Interviewer: What is the target here?

Designer: It is a nonstructural protein from an unclassified member of the Microviridae, a family of small single-stranded DNA phages. The chain shown may be only one domain of it. The binder is a nanobody, a single antibody domain that makes contact mainly through three loops, CDR1 to CDR3. Everything we say about structure or binding is a computer's prediction, and nothing has been measured at the bench.

Interviewer: Here are the sequences, both numbered straight along the chain, not by an antibody scheme.
Target: MEPQRKGIYAVRDLVADYILSGLIMENTDAPAIRAFHDALANPQSMLAQHPKDYVLLDLGEINLDTGVIIGATPIIIATGSSWLEQKERAEL
Starting nanobody: DVQLQESGGGSVQAGGSLTLSCTASGLIYRSDPMGWYRQAPGKERELIATILDDGRTSYKDSVQGRFIITRDNTGDNTKSTVTLQMNRLKPEDTAVYYCNTLFGYPEDLTWGQGTRVTVSS

Modelled complex:
Amino acid sequence: MEPQRKGIYAVRDLVADYILSGLIMENTDAPAIRAFHDALANPQSMLAQHPKDYVLLDLGEINLDTGVIIGATPIIIATGSSWLEQKERAEL
Amino acid sequence: DVQLQESGGGSVQAGGSLTLSCTASGLIYRSDPMGWYRQAPGKERELIATILDDGRTSYKDSVQGRFIITRDNTGDNTKSTVTLQMNRLKPEDTAVYYCNTLFGYPEDLTWGQGTRVTVSS
């Protein structure tokens, strides 16, 4: 049986003050954070140009059996600023 | 390394209030994004409140409107103090509460002892 739910995540641009198009669906926060970090590390992505401008939000979940989406008040679960700081420390 | 010390926990009746404090040392960055987490018995630790360097906050729905995260950004770059004001407490808020940075993956973070909050009906 397929999993019944996935989390719904998105990236917010703190400078433009809106959510970027493209939702991220992952089972838990950890893979969503990994996907966000991978995007920050990808020089082809806009996130890599200004990593400090972006945060990752948890927006709710989707029931994979029914397609029902249950939204939640967005909570920030990762930041581009923290990723950049961690990356710079590791490269020293 | 970051050293975290949570305090302010205790036992209260439903409807009551508590204020938790978190002192993070070993981090020199008073501007690091910080969060409060909680872990109820038999459950995974969950992030419930965040505060960014510019003061923006966010909350899980289960605590939105009842909990307030704040940060003391005064003076000392060797310490960061973050506070969680918890109002209208419910029995489901019973948990050990932890603070940490939003630095890296949650599973890679070094955790303090936490502070226990028990809310009786």
Where on the target does the nanobody sit?

Designer: On a strand running from Ile75 to Thr79, flanked by helices. The strand offers greasy isoleucines and a backbone open to hydrogen bonds. One helix brings Ile33, Arg34 and His37; another brings Ser82, Trp83, Glu85, Gln86 and Arg89. Asp58, Leu14 and Thr73 lie toward the edge. In the starting model, the binder's CDR2 and nearby framework cover the strand and that edge, while CDR1 and CDR3 reach the helices.

Interviewer: The first step pairs a CDR2 substitution with one in CDR3. Would T50I + L102W likely compromise the hold of the binder on the target?

Designer: Yes, the predicted hold weakens, so the starting design stays the incumbent. The binder's Thr50 rests against the target's Ile75, and Leu102 only grazes Ile76, Thr79 and Ser82. With both changed, the model finds no placement it trusts, so there are no new contacts to read. The added bulk may be hard to fit, but the pair doesn't show which change matters.

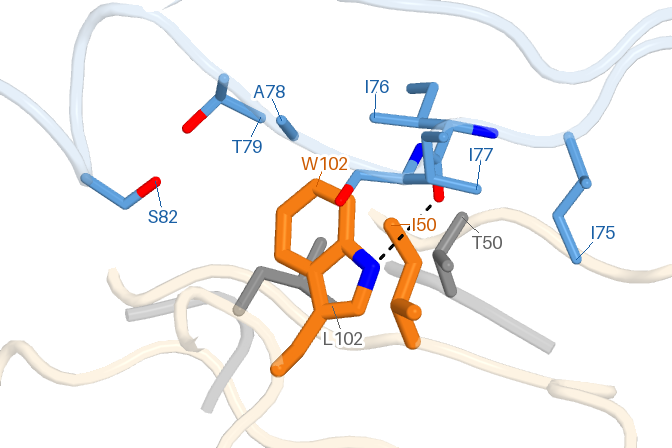
T50I and L102W near the target's Ile75, Ile76 and Ser82, with old side chains gray, new ones orange and target residues blue. The close-ups each come from a single predicted structure, whose polar contacts are dashed; a bond that most other predictions lack is treated as absent in the text.

Interviewer: Next come two aromatics in CDR3. Good or bad for predicted binding: F103P + Y105N?

Designer: Good; the prediction improves, and this becomes the incumbent. Phe103 lies on the target's Ser82, Glu85, Gln86 and Arg89, and Tyr105 on Ile33, Arg34 and His37. Their replacements make only light contacts. Elsewhere, though, the binder's Ser31 gains a hydrogen bond to Glu85, and Thr50's side chain gains one to the backbone of Ile76. Perhaps losing two bulky rings lets the other loops settle closer, though the pair can't say which loss helps.

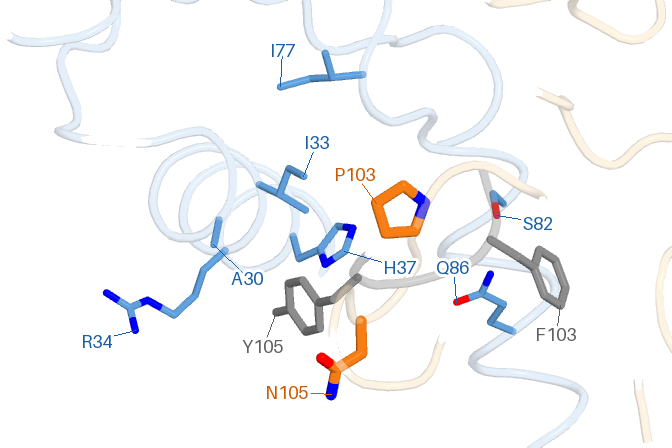
F103P and Y105N beside the target's Ile33, His37 and Gln86.

Interviewer: Now back to CDR2. Can I order L52M + Y59D without worrying about losing binding?

Designer: No, binding is expected to drop, and the incumbent stays. Met52 still covers the target's Ile76, as Leu52 does, and Asp59 keeps most of Tyr59's faint contact with Thr73 and Ile75. The visible losses are at their neighbors: Thr50 gives up its hydrogen bond to the Ile76 backbone, and Arg56 gives up its bond to the Leu14 backbone. A negative charge in place of an aromatic ring may disturb the loop, but Met52 could equally be responsible.

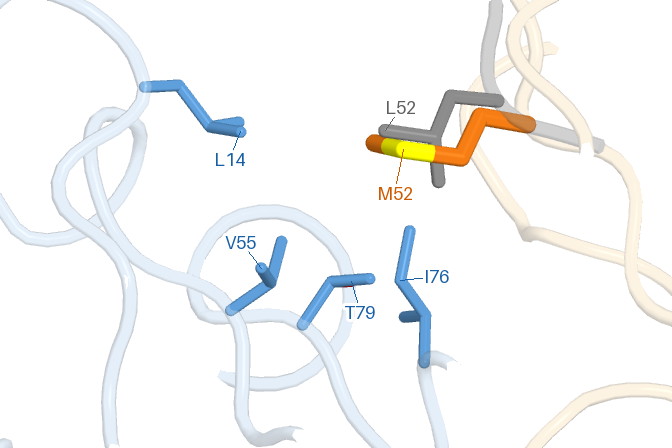
L52M near the target's Leu14, Val55, Ile76 and Thr79.

Interviewer: Which direction does predicted binding move with T50R + R56K?

Designer: Downward, and by a large margin, so the incumbent is unchanged. Thr50 nestles on the target's Ile76 and bonds to its backbone. Arg56 lies on Leu14 and bonds to that backbone, despite sitting near Arg12, which has the same charge. The variant yields no trustworthy placement. Arginine is long and charged where threonine is small, a likely poor match for a surface of isoleucines, but R56K isn't tested separately.

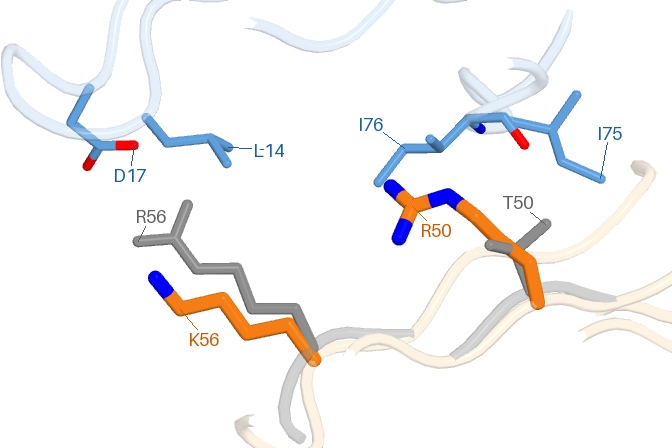
T50R and R56K near the target's Leu14, Ile75 and Ile76.

Interviewer: If we swap in the Y59R + L102W variant, is the binder expected to hold onto the target any differently?

Designer: Yes, it is predicted to lose hold badly, and the incumbent remains. Tyr59 only skims the target's Thr73, Pro74 and Ile75. Leu102 does more in this incumbent: it sits on Ile76, and its backbone bonds to Ser82. Again the model can't place the variant with confidence. Tryptophan's size at 102 is a plausible problem, since L102W has now appeared in two losing pairs, though never alone.

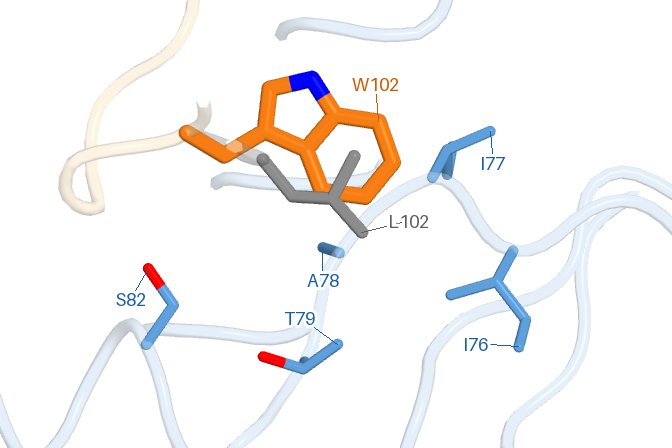
L102W near the target's Ile76, Ala78 and Ser82.

Interviewer: Would Y29H + Y59F likely compromise the hold?

Designer: Unlikely; the predicted hold stays about the same, so the incumbent is kept. Tyr29, in CDR1, lies on the target's Arg89, while His29 merely brushes it. Phe59 keeps the same light contacts as Tyr59 with Thr73, Pro74 and Ile75. The hydroxyl on Tyr59 therefore seems dispensable, unless two small opposite effects are canceling out.

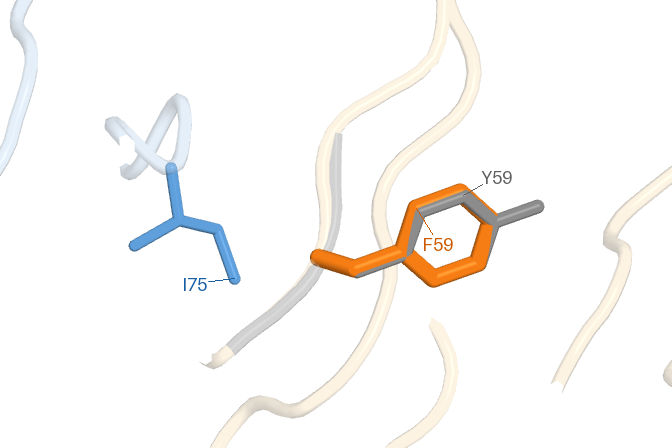
Y59F beside the target's Ile75.

Interviewer: A single substitution in CDR1 now. Good or bad for predicted binding: P33A?

Designer: Good; it is predicted to bind better and becomes the incumbent. Pro33 presses on the target's Thr79 and Ser82, whereas Ala33 touches them lightly. Leu27 gains contact with Arg89, but Arg56 loses its hydrogen bond to the Leu14 backbone. That tally doesn't clearly explain the gain. A smaller side chain may relieve crowding, and since this substitution stands alone, the credit is at least its own.

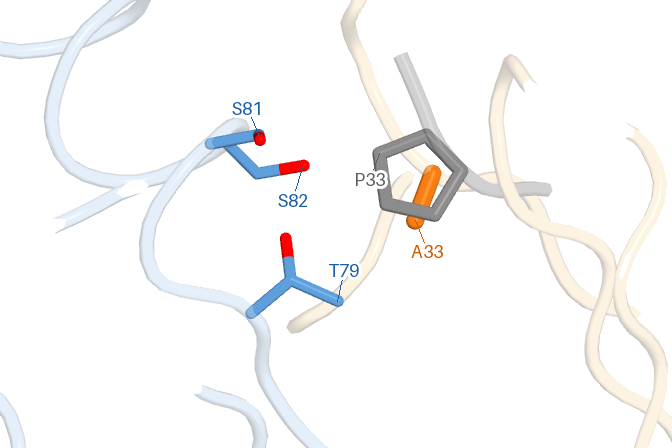
P33A near the target's Thr79 and Ser82.

Interviewer: Can I order Y29E + P103R without worrying about losing binding?

Designer: Yes, binding is expected to hold steady, though without a gain, so the incumbent stays. Tyr29 has no lasting contact in this incumbent, and Pro103 rests on the target's Ile33. Glu29 reaches Glu85, and Arg103 reaches Gln86 close to Arg89. Each newcomer thus sits near its own charge, which may offset the added contact. Asn105 also picks up Ala30 and Ile33.

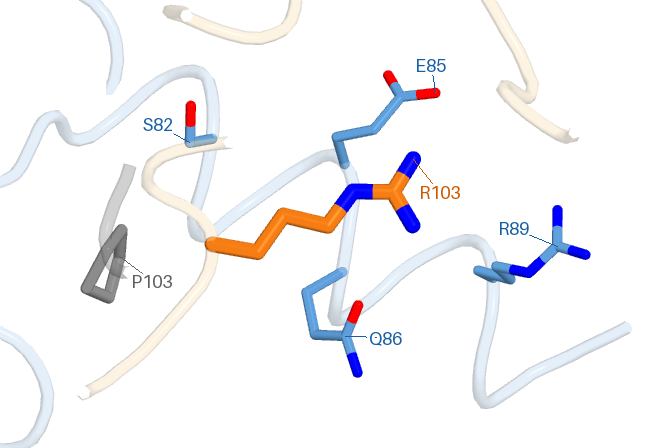
P103R near the target's Glu85, Gln86 and Arg89.

Interviewer: Which direction does predicted binding move with D32V + S58R + Y59S?

Designer: Sharply downward; the incumbent holds its place. Asp32 and Tyr59 make only light contacts, the first with the target's Ser82 and Glu85. Ser58 has more to lose: it sits on Ile75, and its side chain bonds to the backbone of Ile76. No reliable placement emerges for the variant. A large, charged arginine in that small polar spot is a reasonable suspect, but three changes at once leave it unproven.

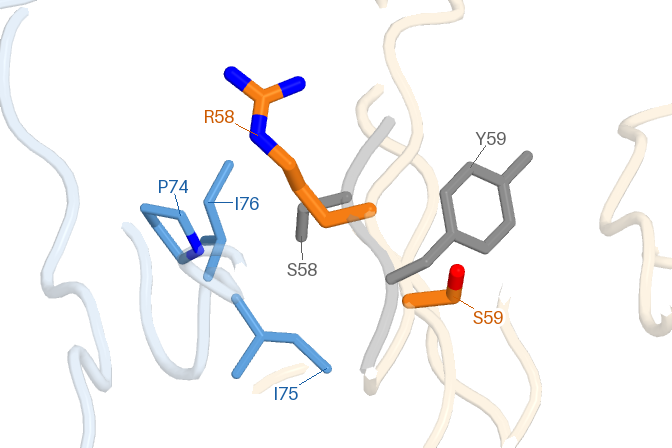
S58R and Y59S near the target's Pro74, Ile75 and Ile76.

Interviewer: If we swap in the L52W variant, is the binder expected to hold on any differently?

Designer: Yes, it loses hold by a wide margin in the prediction, and the incumbent is unchanged. Leu52 fits against the target's Ile76. With Trp52, the model no longer settles on a placement. Tryptophan is greasy too, so size is the likelier trouble, and here no second substitution shares the blame.

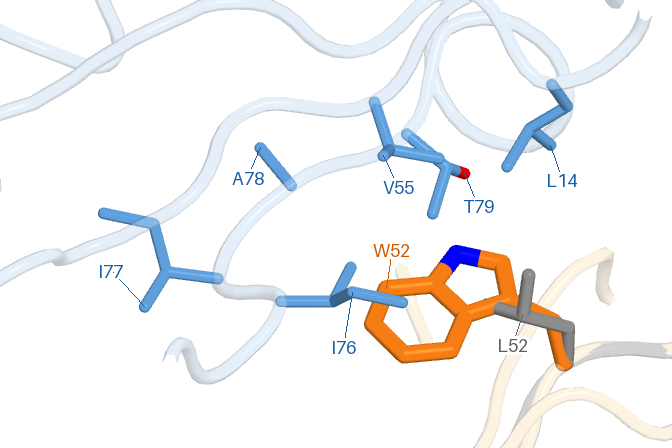
L52W near the target's Val55, Ile76 and Thr79.

Interviewer: Would R30N + S31K + N105Y likely compromise the hold?

Designer: Unlikely; the hold is predicted to tighten, and this is the new incumbent. Position 30 has no steady contact before or after. Ser31 gives up its hydrogen bond to the target's Glu85, and Lys31 only brushes that residue. Asn105 has no lasting contact, but Tyr105 lies across Trp83, Gln86, Lys87 and Ala90, and its backbone bonds to Gln86. Glu107 also gains a salt bridge with Arg34. The broad aromatic ring is the most visible gain, but the three changes aren't separated.

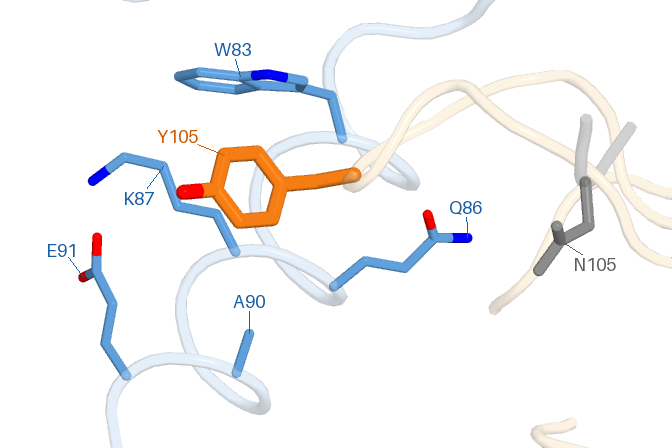
N105Y near the target's Trp83, Gln86, Lys87 and Ala90.

Interviewer: So Tyr105 is back, with different neighbors from those it starts with. Good or bad for predicted binding: L52F + G104A + Y105L?

Designer: Bad, and heavily so; the incumbent stays. Leu52 covers the target's Ile76 and Thr79, Gly104 lightly touches His37, Trp83 and Gln86, and Tyr105 has the contacts just described. The variant has no dependable placement. Leu105 lacks the aromatic ring and Phe52 adds one where space may be short, so either could contribute.

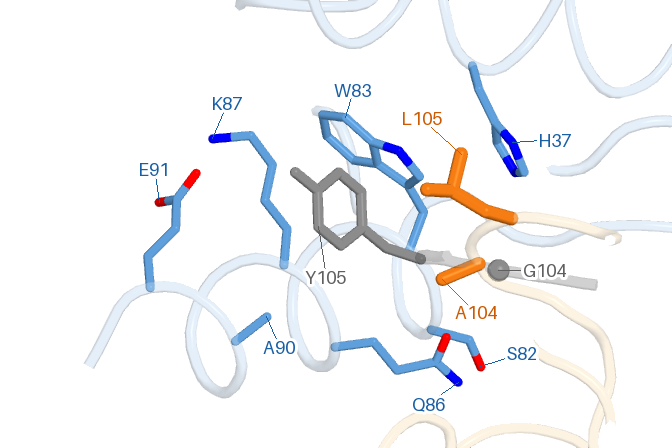
G104A and Y105L near the target's His37, Trp83 and Gln86.

Interviewer: Can I order D32L + L102V without worrying about losing binding?

Designer: No, binding likely drops, and the incumbent remains. Asp32 now forms a salt bridge with the target's Arg89; Leu32 can't, and lies on Ser82 and Glu85 instead. Leu102 covers Ile76, Ile77 and Ala78, while the shorter Val102 keeps only Ile77. Tyr105 also loses Trp83 and its backbone bond to Gln86. Small gains, such as Pro103 on Ala78, don't appear to compensate. Lost charge pairing and lost greasy cover both fit the result.

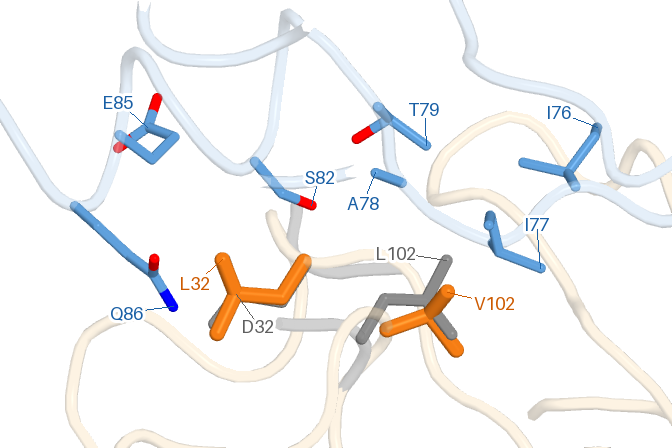
D32L and L102V near the target's Ile76, Ile77, Ser82 and Glu85.

Interviewer: Which direction does predicted binding move with A33P + L102V?

Designer: Strongly downward, leaving the incumbent in place. Ala33's backbone bonds to the target's Ser82; Pro33 loses that bond and sits on Thr79. Val102 again keeps only Ile77 of Leu102's side-chain contacts, though its backbone now bonds to Ser82. Tyr105 loses both Trp83 and Gln86. Proline's return fits the earlier gain from P33A, but Val102's smaller size may matter as well.

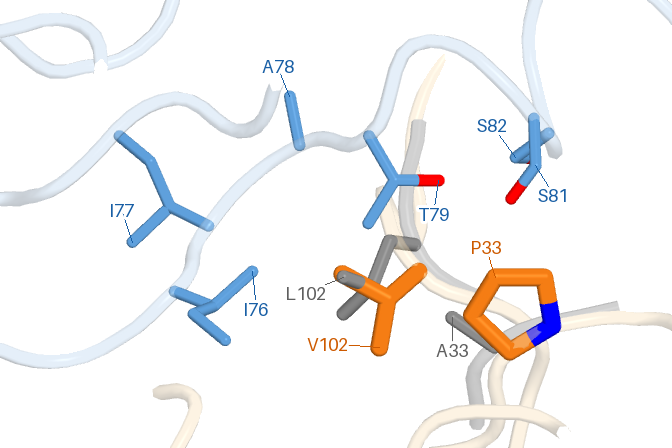
A33P and L102V near the target's Ile77, Thr79 and Ser82.

Interviewer: If we swap in G104Q alone, is the binder expected to hold on any differently?

Designer: Yes, it is predicted to hold far less well, and the incumbent stays. Gln104 actually gains contacts: its backbone bonds to the target's His37, and it lies on Gln86. But Tyr105 loses Trp83, Gln86 and its backbone bond. The larger side chain probably crowds out its more useful neighbor.

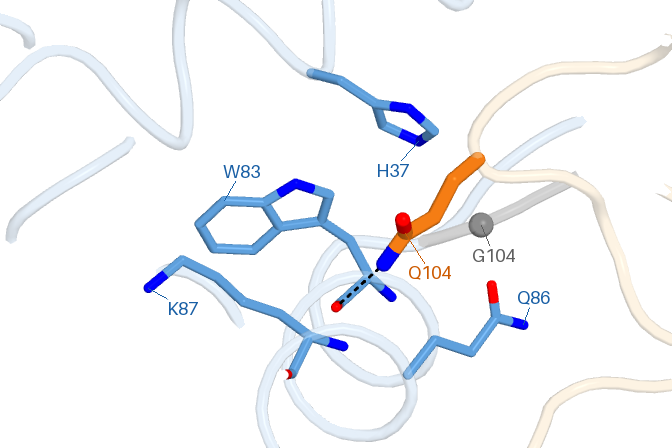
G104Q near the target's His37, Trp83 and Gln86.

Interviewer: Would Y29F likely compromise the hold?

Designer: Unlikely; the predicted hold is about the same, and the incumbent is kept. Tyr29 lies on the target's Arg89, and Phe29 has no steady contact. Since losing that contact costs nothing noticeable, it probably contributes little.

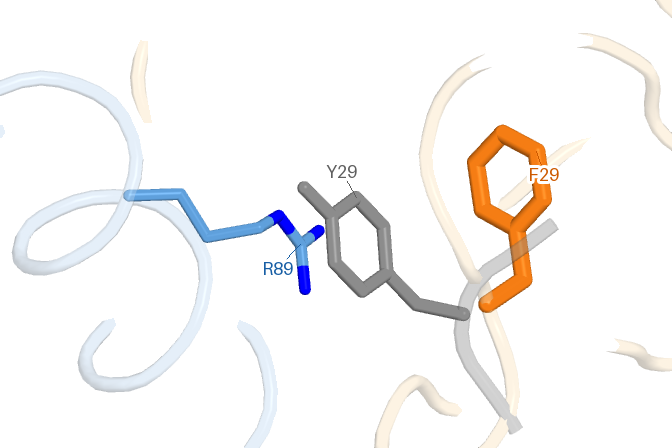
Y29F beside the target's Arg89.

Interviewer: Where does that leave the design?

Designer: The incumbent from R30N + S31K + N105Y is the overall best, predicted to bind far better than the starting nanobody. It differs from the start by R30N, S31K, P33A and F103P; position 105 is tyrosine again.
Final nanobody: DVQLQESGGGSVQAGGSLTLSCTASGLIYNKDAMGWYRQAPGKERELIATILDDGRTSYKDSVQGRFIITRDNTGDNTKSTVTLQMNRLKPEDTAVYYCNTLPGYPEDLTWGQGTRVTVSS

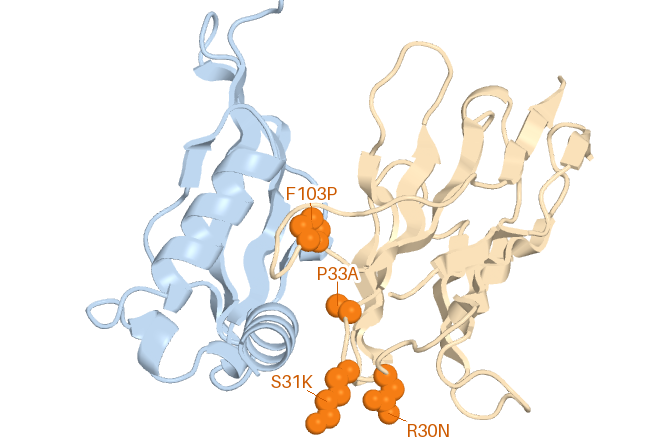
The whole final complex, with the target pale blue, the binder pale orange and the side chains that differ from the start shown as orange spheres.

Interviewer: What does this target want from a binder?

Designer: Over the strand, the predictions favor a snug, mostly greasy surface with small polar side chains that reach the backbone. Leucine suits position 52; tryptophan there fails on its own, and methionine and phenylalanine appear only in losing combinations. Leucine also looks best at 102, where tryptophan and valine each lose twice, always with partners. Thr50 and Ser58 both bond to the Ile76 backbone, and arginine at either place features in a large loss.

Interviewer: And around the helices?

Designer: Keep position 33 small: alanine beats proline in a clean comparison. Keep Gly104, because glutamine there costs Tyr105 its contacts. Tyr105 offers a broad aromatic surface to Trp83 and Gln86, though its value seems to depend on its surroundings, since an earlier gain includes its removal. Asp32 pairs with Arg89, and its greasy replacements appear only in losing combinations.

Interviewer: What is flexible, and what is still open?

Designer: Position 29 tolerates phenylalanine alone, and histidine or glutamate in neutral pairs. Position 59 accepts phenylalanine in a neutral pair, but its charged or small replacements all fall in losing sets. Leu47 on the isoleucines, Lys60 with Asp58, Asp61 with Thr73 and Glu107 with Arg34 look like useful anchors, yet none is ever varied. The predictions favor keeping them, matching charge to opposite charge at the edges, and avoiding bulk against the strand.